The starting design was a 93-residue helical minibinder directed at mitochondrial cytochrome c oxidase subunit 5A from Caenorhabditis elegans.

Target sequence: GHGDDIMEKWPADKFDNHFINYLNRPEIDGWEVRKALSELHDYDVIPDPKVVEAALRACRRVNDFALAVRFLEAIKIKCGAQKNRDTVYAYIVKQVEPVLKELGIDTPEQLGYGEPEFFVPEPEYWWEKKWYKDYGYDKHPNIQI

Starting binder: MTLNALFSKARRLGRGEMDDAAKREYLEALEEAAEQLQNDPRMTEFQVVQLRGYLEVLDDQPLPPEDKARVARLLEVAEELAARVAAREAAEQ

A model of the two together, with the target as the first chain:
Amino acid sequence: GHGDDIMEKWPADKFDNHFINYLNRPEIDGWEVRKALSELHDYDVIPDPKVVEAALRACRRVNDFALAVRFLEAIKIKCGAQKNRDTVYAYIVKQVEPVLKELGIDTPEQLGYGEPEFFVPEPEYWWEKKWYKDYGYDKHPNIQI
Amino acid sequence: MTLNALFSKARRLGRGEMDDAAKREYLEALEEAAEQLQNDPRMTEFQVVQLRGYLEVLDDQPLPPEDKARVARLLEVAEELAARVAAREAAEQ
């Protein structure tokens, strides 16, 4: 972080609004979206569906469909235990389902992630991204480098 | 402790990284979080869903019978909170 971890010091709504306001900027570019999602993911939290919606809309605005799918997959893996995936992740997907349909974004499940159709999400340099191993992405059969 | 801060503990619990004392401390933190939600007029449905998810992970662990009973009571509280959010939203329509 930046010396002070805003997750630890801010109320949950201020934390959420920080990312929502950043992601909703109409002039945001692809580098800024990737940076914001990386920073959000580095915090040890599961984002509120409103934050997920803003992230999905930002990914669409910059035409980065793969990033949107990777972000959803990251949230699912981050939920960890199956009980938490069935509760929290499932809720998030249900809440953002209308946004996904509006934006034409398929979920990892709809893409048949055991058999990706036409692309594999790629880290730029997987050995340089601590989170890639911490969340098990290097063990996903469709993300091997 | 906020529900966001409790997420990291739920992950460690699901990976088997908590001893019995840590599990008891986590249960106590969840009881405090549930009480805070009961007293928060701005409580959101997502917060209730997070509380339920964290409780279900804990309930899936080997726990002493008295701790199992405490988790069961908290799951009932989570159901009551979910009903309160649903009633609030219905009244707003």
């Amino acid at each position: 972080g930046h010396g002070d971890d805003i997750m630890e010091k801010w109320p949950a709504d201020k934390f959420d609004n920080h990312f929502i306001n950043y992601l909703n900027r109409p002039e945001i570019d692809g580098w800024e979206v990737r940076k914001a999602l990386s920073e959000l993911h580095d915090y040890d939290v599961i984002p509120d569906p409103k934050v997920v919606e803003a992230a999905l809309r930002a990914c669409r605005r910059v035409n980065d469909f793969a990033l949107a799918v990777r972000f959803l997959e990251a949230i699912k893996i981050k939920c960890g235990a199956q009980k938490n995936r069935d509760t929290v992740y499932a809720y998030i997907v249900k809440q953002v389902e209308p946004v996904l349909k509006e934006l034409g974004i398929d979920t990892p499940e709809q893409l048949g992630y055991g058999e990706p159709e036409f692309f594999v999400p790629e880290p730029e340099y997987w050995w340089e991204k601590k989170w890639y191993k911490d969340y098990g992405y290097d063990k996903h059969p469709n993300i091997q480098i | 402790m906020t529900l966001n801060a409790l997420f990291s503990k739920a992950r460690r619990l699901g990976r088997g990284e908590m001893d019995d004392a840590a599990k008891r401390e986590y249960l106590e933190a969840l009881e405090e979080a549930a009480e805070q939600l009961q007293n928060d007029p701005r409580m959101t449905e997502f917060q209730v869903v997070q509380l339920r998810g964290y409780l279900e992970v804990l309930d899936d662990q080997p726990l002493p019978p008295e701790d199992k009973a405490r988790v069961a009571r908290l799951l009932e509280v989570a159901e009551e909170l979910a009903a309160r959010v649903a009633a609030r939203e219905a009244a707003e329509q």

All structures and outcomes described here were computed, and none rests on an experimental measurement.

The binder lay against the target along two helices. On helix 1, Phe7 touched target Asp44, Val45, Ile46 and Lys78, and Arg11 formed a salt bridge with target Asp44. On helix 3, Phe46 sat in a largely hydrophobic pocket made of target Pro47, Asp48, Pro49, Val88, Tyr91 and Ile92. Other helix 3 side chains followed the target surface from Tyr91 back to Ala81, while binder Arg42, in a loop, paired with target Asp13.

## Mutant 1: Ser8Met/Arg11Tyr/Glu45Tyr

Predicted affinity fell with Ser8Met/Arg11Tyr/Glu45Tyr relative to the starting design, which remained the reference (the best design so far, on which each mutant was built). Binder Met8 and Tyr11 both touched target Tyr135 but no longer reached Asp44. Binder Tyr45 still leaned on target Tyr91, without the glutamate's hydrogen bond. The new contacts may not have repaid the lost polar ones, though the three effects could not be separated.

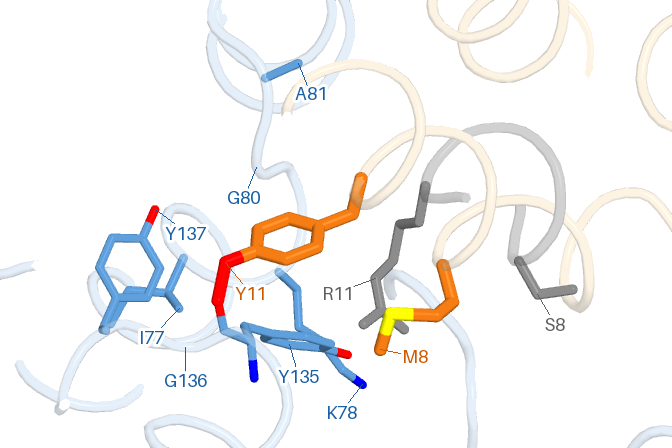
Arg11Tyr and Ser8Met near target Lys78, Gly80 and Tyr135, with old side chains in gray, new ones in orange and target residues in blue. Each close-up shows one of several predicted models, with close polar atoms joined by dashes; some don't hold up in repeat predictions, and the text doesn't count them.

## Mutant 2: Val57Tyr

Val57Tyr came out behind in the prediction. The valine on helix 3 had touched target Ala81 and Asn84, whereas tyrosine kept only Ala81. A compact side chain probably fitted this spot better than a long aromatic one.

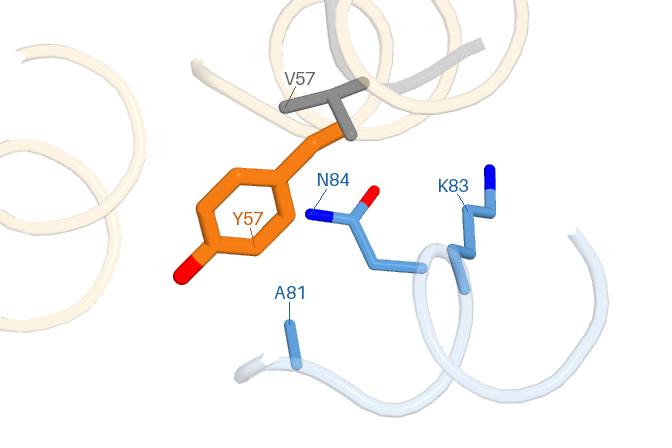
Val57Tyr beside target Ala81, Lys83 and Asn84.

## Mutant 3: Phe46Val

The modelled interface deteriorated sharply with Phe46Val, and the binder could no longer be placed reliably on the target. The phenyl ring had spanned the pocket from target Pro47 and Pro49 to Val88, Tyr91 and Ile92. Valine is also hydrophobic, but was presumably too short to bridge the two sides.

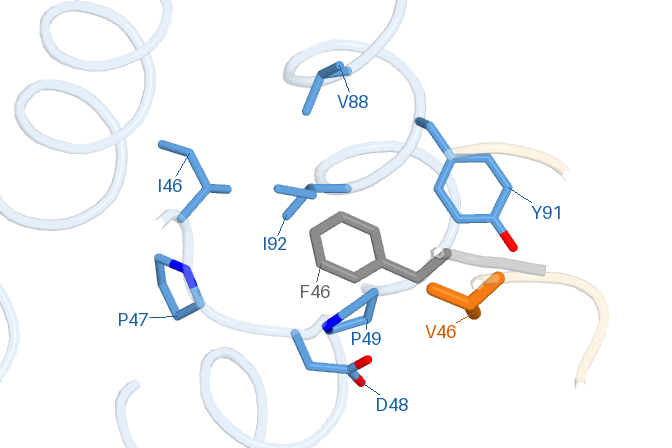
Phe46Val among target Pro47, Pro49, Val88, Tyr91 and Ile92.

## Mutant 4: Arg11Tyr/Arg42Glu/Ala82Glu

Arg11Tyr/Arg42Glu/Ala82Glu left predicted affinity about level and was not kept. The salt bridges to target Asp44 and Asp13 disappeared, but binder Tyr11 lay against target Gly80 and Tyr135 and hydrogen-bonded to Tyr137. Binder Asp60 also gained a salt bridge to target Lys83, while Glu82 on helix 4 made no lasting contact. Either the original bridges contributed little or the gains offset them.

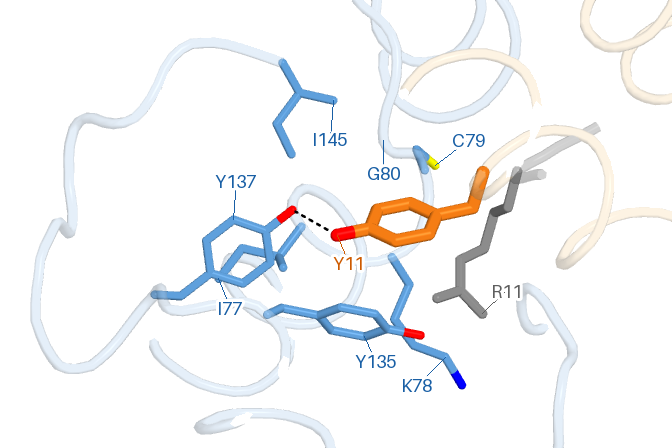
Arg11Tyr near target Gly80, Tyr135 and Tyr137.

## Mutant 5: Phe7Asn/Phe46Gln/Gly53Leu

With Phe7Asn/Phe46Gln/Gly53Leu, predicted affinity decreased greatly, and no dependable binding position emerged. Two aromatic interface residues had become polar amides, and leucine added bulk where binder Gly53 had skimmed target Asn84, Thr87 and Val88. Lost hydrophobic packing, crowding or both could have been responsible.

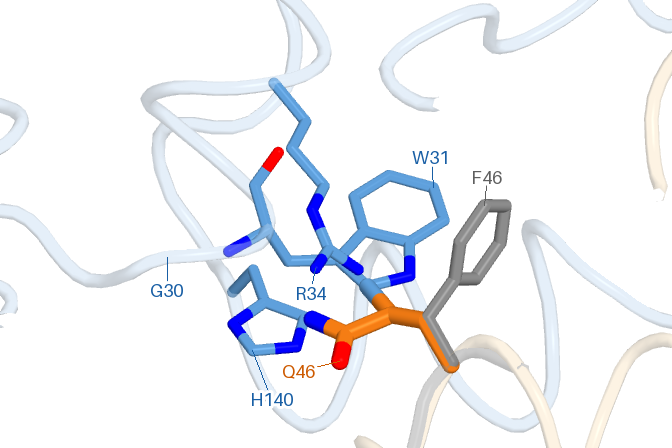
Phe46Gln, with the old binder laid onto the new pose, near target Gly30, Trp31, Arg34 and His140.

## Mutant 6: Arg11Phe

The single mutation Arg11Phe made no appreciable difference to predicted affinity, so the reference stood. Phenylalanine gave up the salt bridge to target Asp44 and settled against Gly80, Tyr135 and Tyr137. The bridge therefore seemed replaceable, perhaps by this aromatic packing or by the accompanying salt bridge between binder Asp60 and target Lys83.

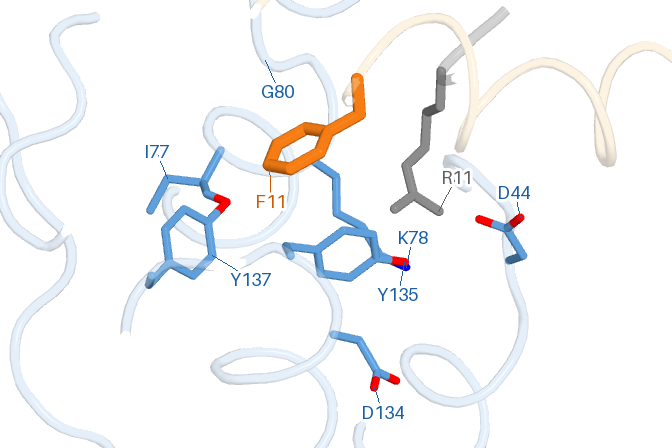
Arg11Phe with target Asp44, Gly80, Tyr135 and Tyr137.

## Mutant 7: Ser8Tyr/Phe46Leu/Tyr54Ile

Ser8Tyr/Phe46Leu/Tyr54Ile roughly tied with the reference in the prediction and was set aside. Binder Leu46 stayed in the pocket, gaining target Ile46 but losing Pro47, Pro49 and Val88, and binder Ile54 only grazed target Asn84. On helix 1, Tyr8 added contact with target Tyr135 and a hydrogen bond to Asp134, which may have masked a cost on helix 3.

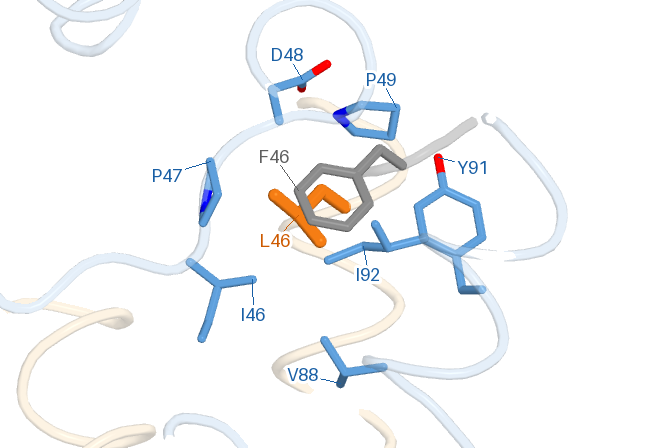
Phe46Leu among target Ile46, Asp48, Tyr91 and Ile92.

## Mutant 8: Phe7Trp/Phe46Lys/Gln50Met

Predicted affinity fell steeply for Phe7Trp/Phe46Lys/Gln50Met, and the arrangement of the complex became uncertain. A charged lysine in the pocket once filled by binder Phe46 was a likely cause, since burying a charge is costly. The larger ring at binder position 7, or the methionine near target Ile46 and Val88, could also have contributed.

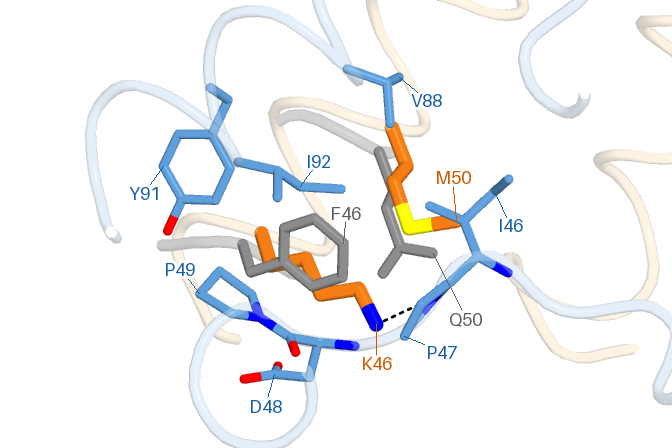
Phe46Lys and Gln50Met with target Ile46, Pro49, Val88 and Tyr91.

## Mutant 9: Arg42Tyr/Glu45Asp/Val57Leu

Arg42Tyr/Glu45Asp/Val57Leu came out far behind in the prediction. Binder Tyr42 exchanged the salt bridge to target Asp13 for contact with Lys9, and binder Leu57 kept target Asn84 but lost Ala81. Binder Asp45 preserved the hydrogen bond to target Tyr91, although binder Val49 and Arg52 both lost touch with target Thr87. These modest shifts did not clearly explain so large a decline.

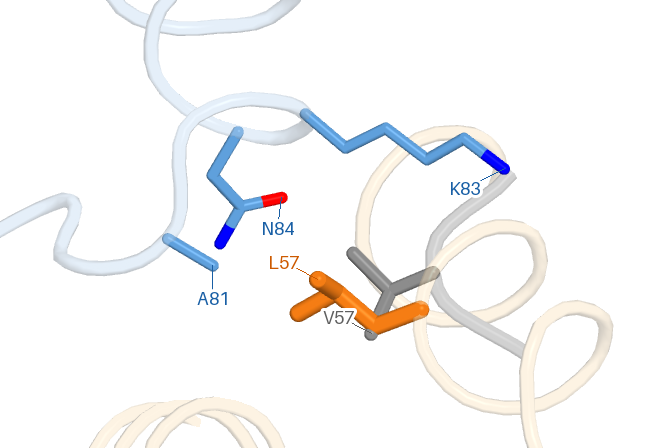
Val57Leu beside target Ala81, Lys83 and Asn84.

## Mutant 10: Gly14Met

The modelled interface improved with Gly14Met, and this mutant became the reference. The glycine on helix 1 had scarcely reached target Ala81, whereas methionine rested on both Gly80 and Ala81. Binder Phe46 also gained contact with target Ile46, and binder Asp60 formed a salt bridge to target Lys83. The flexible nonpolar side chain plausibly covered unused loop surface, and replacing glycine may also have steadied the helix.

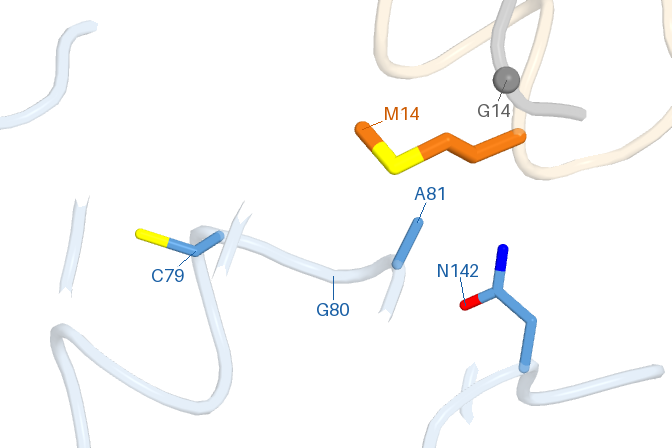
Gly14Met beside target Cys79, Gly80 and Ala81.

## Mutant 11: Phe46Tyr

Predicted affinity rose slightly with Phe46Tyr, which was carried forward alongside Met14. The ring kept nearly all its pocket contacts, and tyrosine added hydrogen bonds to the backbone of target Ile46 and Pro47. A hydroxyl must shed water to enter a pocket, which may explain why the gain was small.

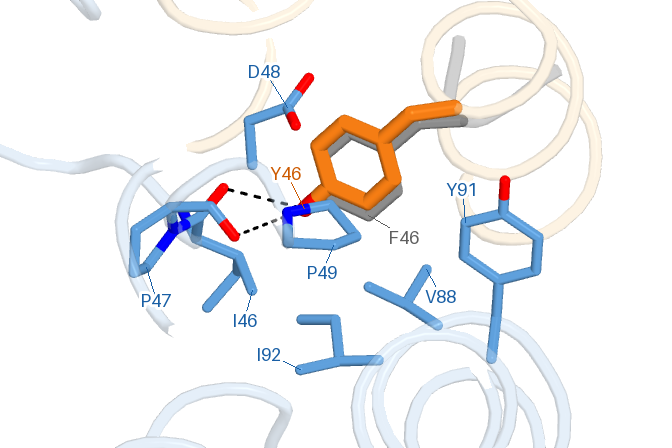
Phe46Tyr among target Ile46, Pro47, Val88, Tyr91 and Ile92.

## Mutant 12: Arg11Gln/Arg15Gln/Leu55Ala

Arg11Gln/Arg15Gln/Leu55Ala came out ahead in the prediction, and all three mutations joined the reference. Binder Arg11 had paired with target Asp44, and binder Arg15 had bonded to the backbone of target Asp134. Both glutamines instead hydrogen-bonded to the backbone of target Lys78. Binder position 55 had no persistent contact before or after.

Elsewhere, binder Thr2 and Ala5 reached target Glu8, while binder Phe7 lost target Asp44, Val45 and Ile46. The shorter, neutral amides may have let helix 1 settle differently, but no mutation could be credited alone.

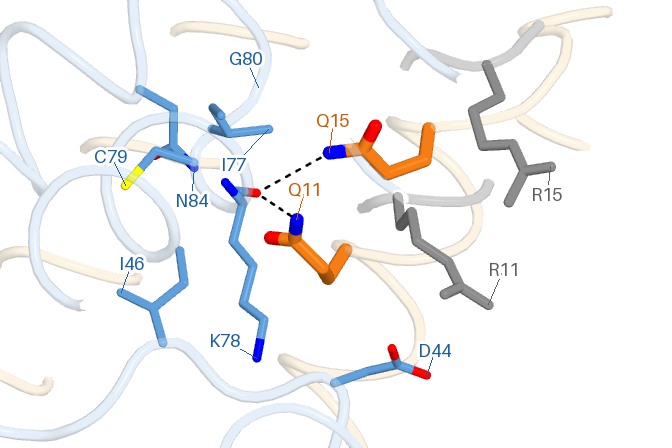
Arg11Gln and Arg15Gln near target Asp44, Lys78 and Gly80.

## Mutant 13: Met14Gln/Gln47Leu/Gly53Trp

With Met14Gln/Gln47Leu/Gly53Trp, the modelled interface deteriorated severely, leaving no trustworthy placement of the binder. In the reference, all three positions had touched the target only lightly: Met14 around target Gly80, Gln47 at target Ala12, and Gly53 at target Asn84, Thr87 and Val88. A light contact need not mean spare room, and tryptophan may have wedged the helices apart, although its effect was not isolated.

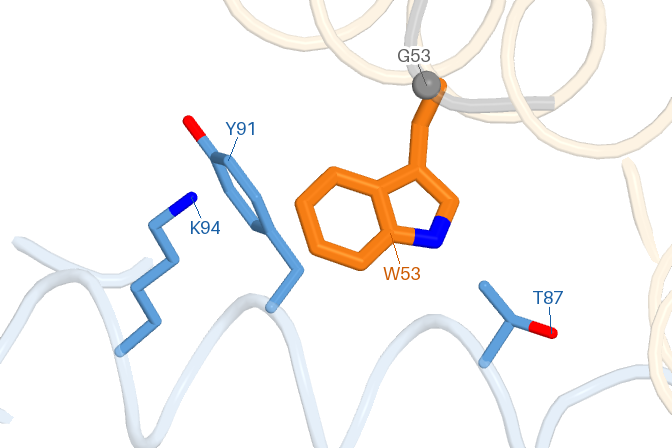
Gly53Trp, with the old binder laid onto the new pose, near target Thr87, Tyr91 and Lys94.

## Mutant 14: Gln11Lys/Tyr46Phe/Ala55Leu

Predicted affinity decreased sharply for Gln11Lys/Tyr46Phe/Ala55Leu. Binder Lys11 restored a salt bridge to target Asp44 in place of the bond to the Lys78 backbone, and binder Phe46 lacked the tyrosine's hydrogen bonds. Binder Phe7 regained its earlier contacts, while Thr2 let go of target Met7, Glu8 and Lys9. Since the hydroxyl had earlier been worth little, the apparent return of helix 1 to its old seating probably mattered too.

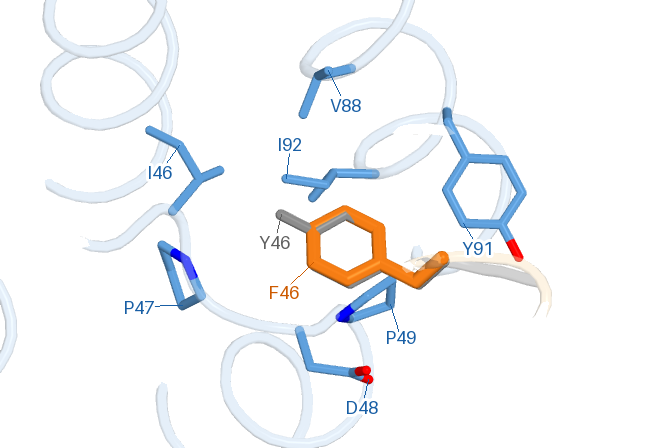
Tyr46Phe among target Ile46, Pro47, Pro49 and Tyr91.

## Mutant 15: Tyr46Leu

Tyr46Leu came out behind the reference in the prediction. Leucine still touched target Asp48, Pro49, Tyr91 and Ile92, but lost Pro47, Val88 and the backbone hydrogen bonds. It seemed large enough to hold the binder in place, unlike valine, yet filled the pocket less fully than tyrosine.

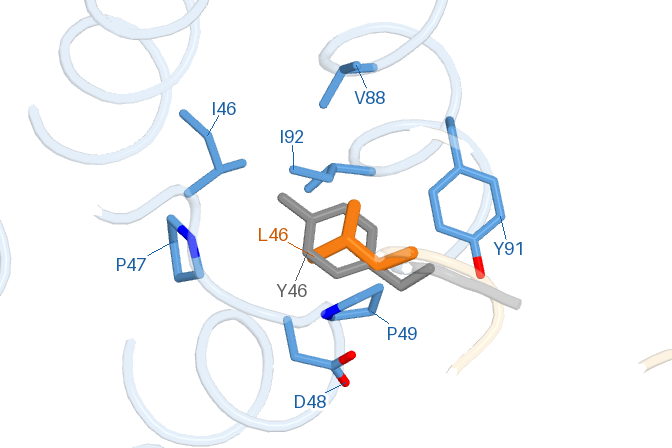
Tyr46Leu among target Pro47, Asp48, Pro49, Val88 and Tyr91.

## What the target wants from a binder

The best design was mutant 12, carrying Arg11Gln/Gly14Met/Arg15Gln/Phe46Tyr/Leu55Ala. It came out far ahead of the starting design in the prediction, with a confidently modelled interface.

Final binder: MTLNALFSKAQRLMQGEMDDAAKREYLEALEEAAEQLQNDPRMTEYQVVQLRGYAEVLDDQPLPPEDKARVARLLEVAEELAARVAAREAAEQ

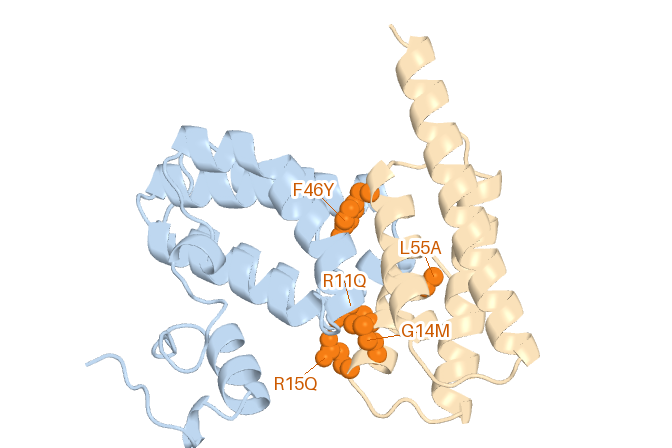
The final complex, with the target in pale blue, the binder in pale orange and side chains that differ from the start as orange spheres.

The predictions favored an aromatic anchor at binder position 46, with tyrosine slightly preferred, apparently because it also bonded to the target backbone. Along helix 3, the best design retained Glu45 and Glu56 as hydrogen-bond partners for target Tyr91 and Thr87, and compact valines at 49 and 57. Binder Arg42 kept its salt bridge to target Asp13. On helix 1, methionine was favored over glycine at 14, although its contacts later became light. Glutamines at 11 and 15, facing the backbone of target Lys78, were favored as a set with Ala55, and a salt bridge from position 11 appeared unnecessary.

The predictions argued against smaller aliphatic residues at binder position 46 and against tyrosine at 57. Lysine or glutamine at 46 and bulky replacements for binder Gly53 also looked best avoided, though that evidence came only from combined mutations.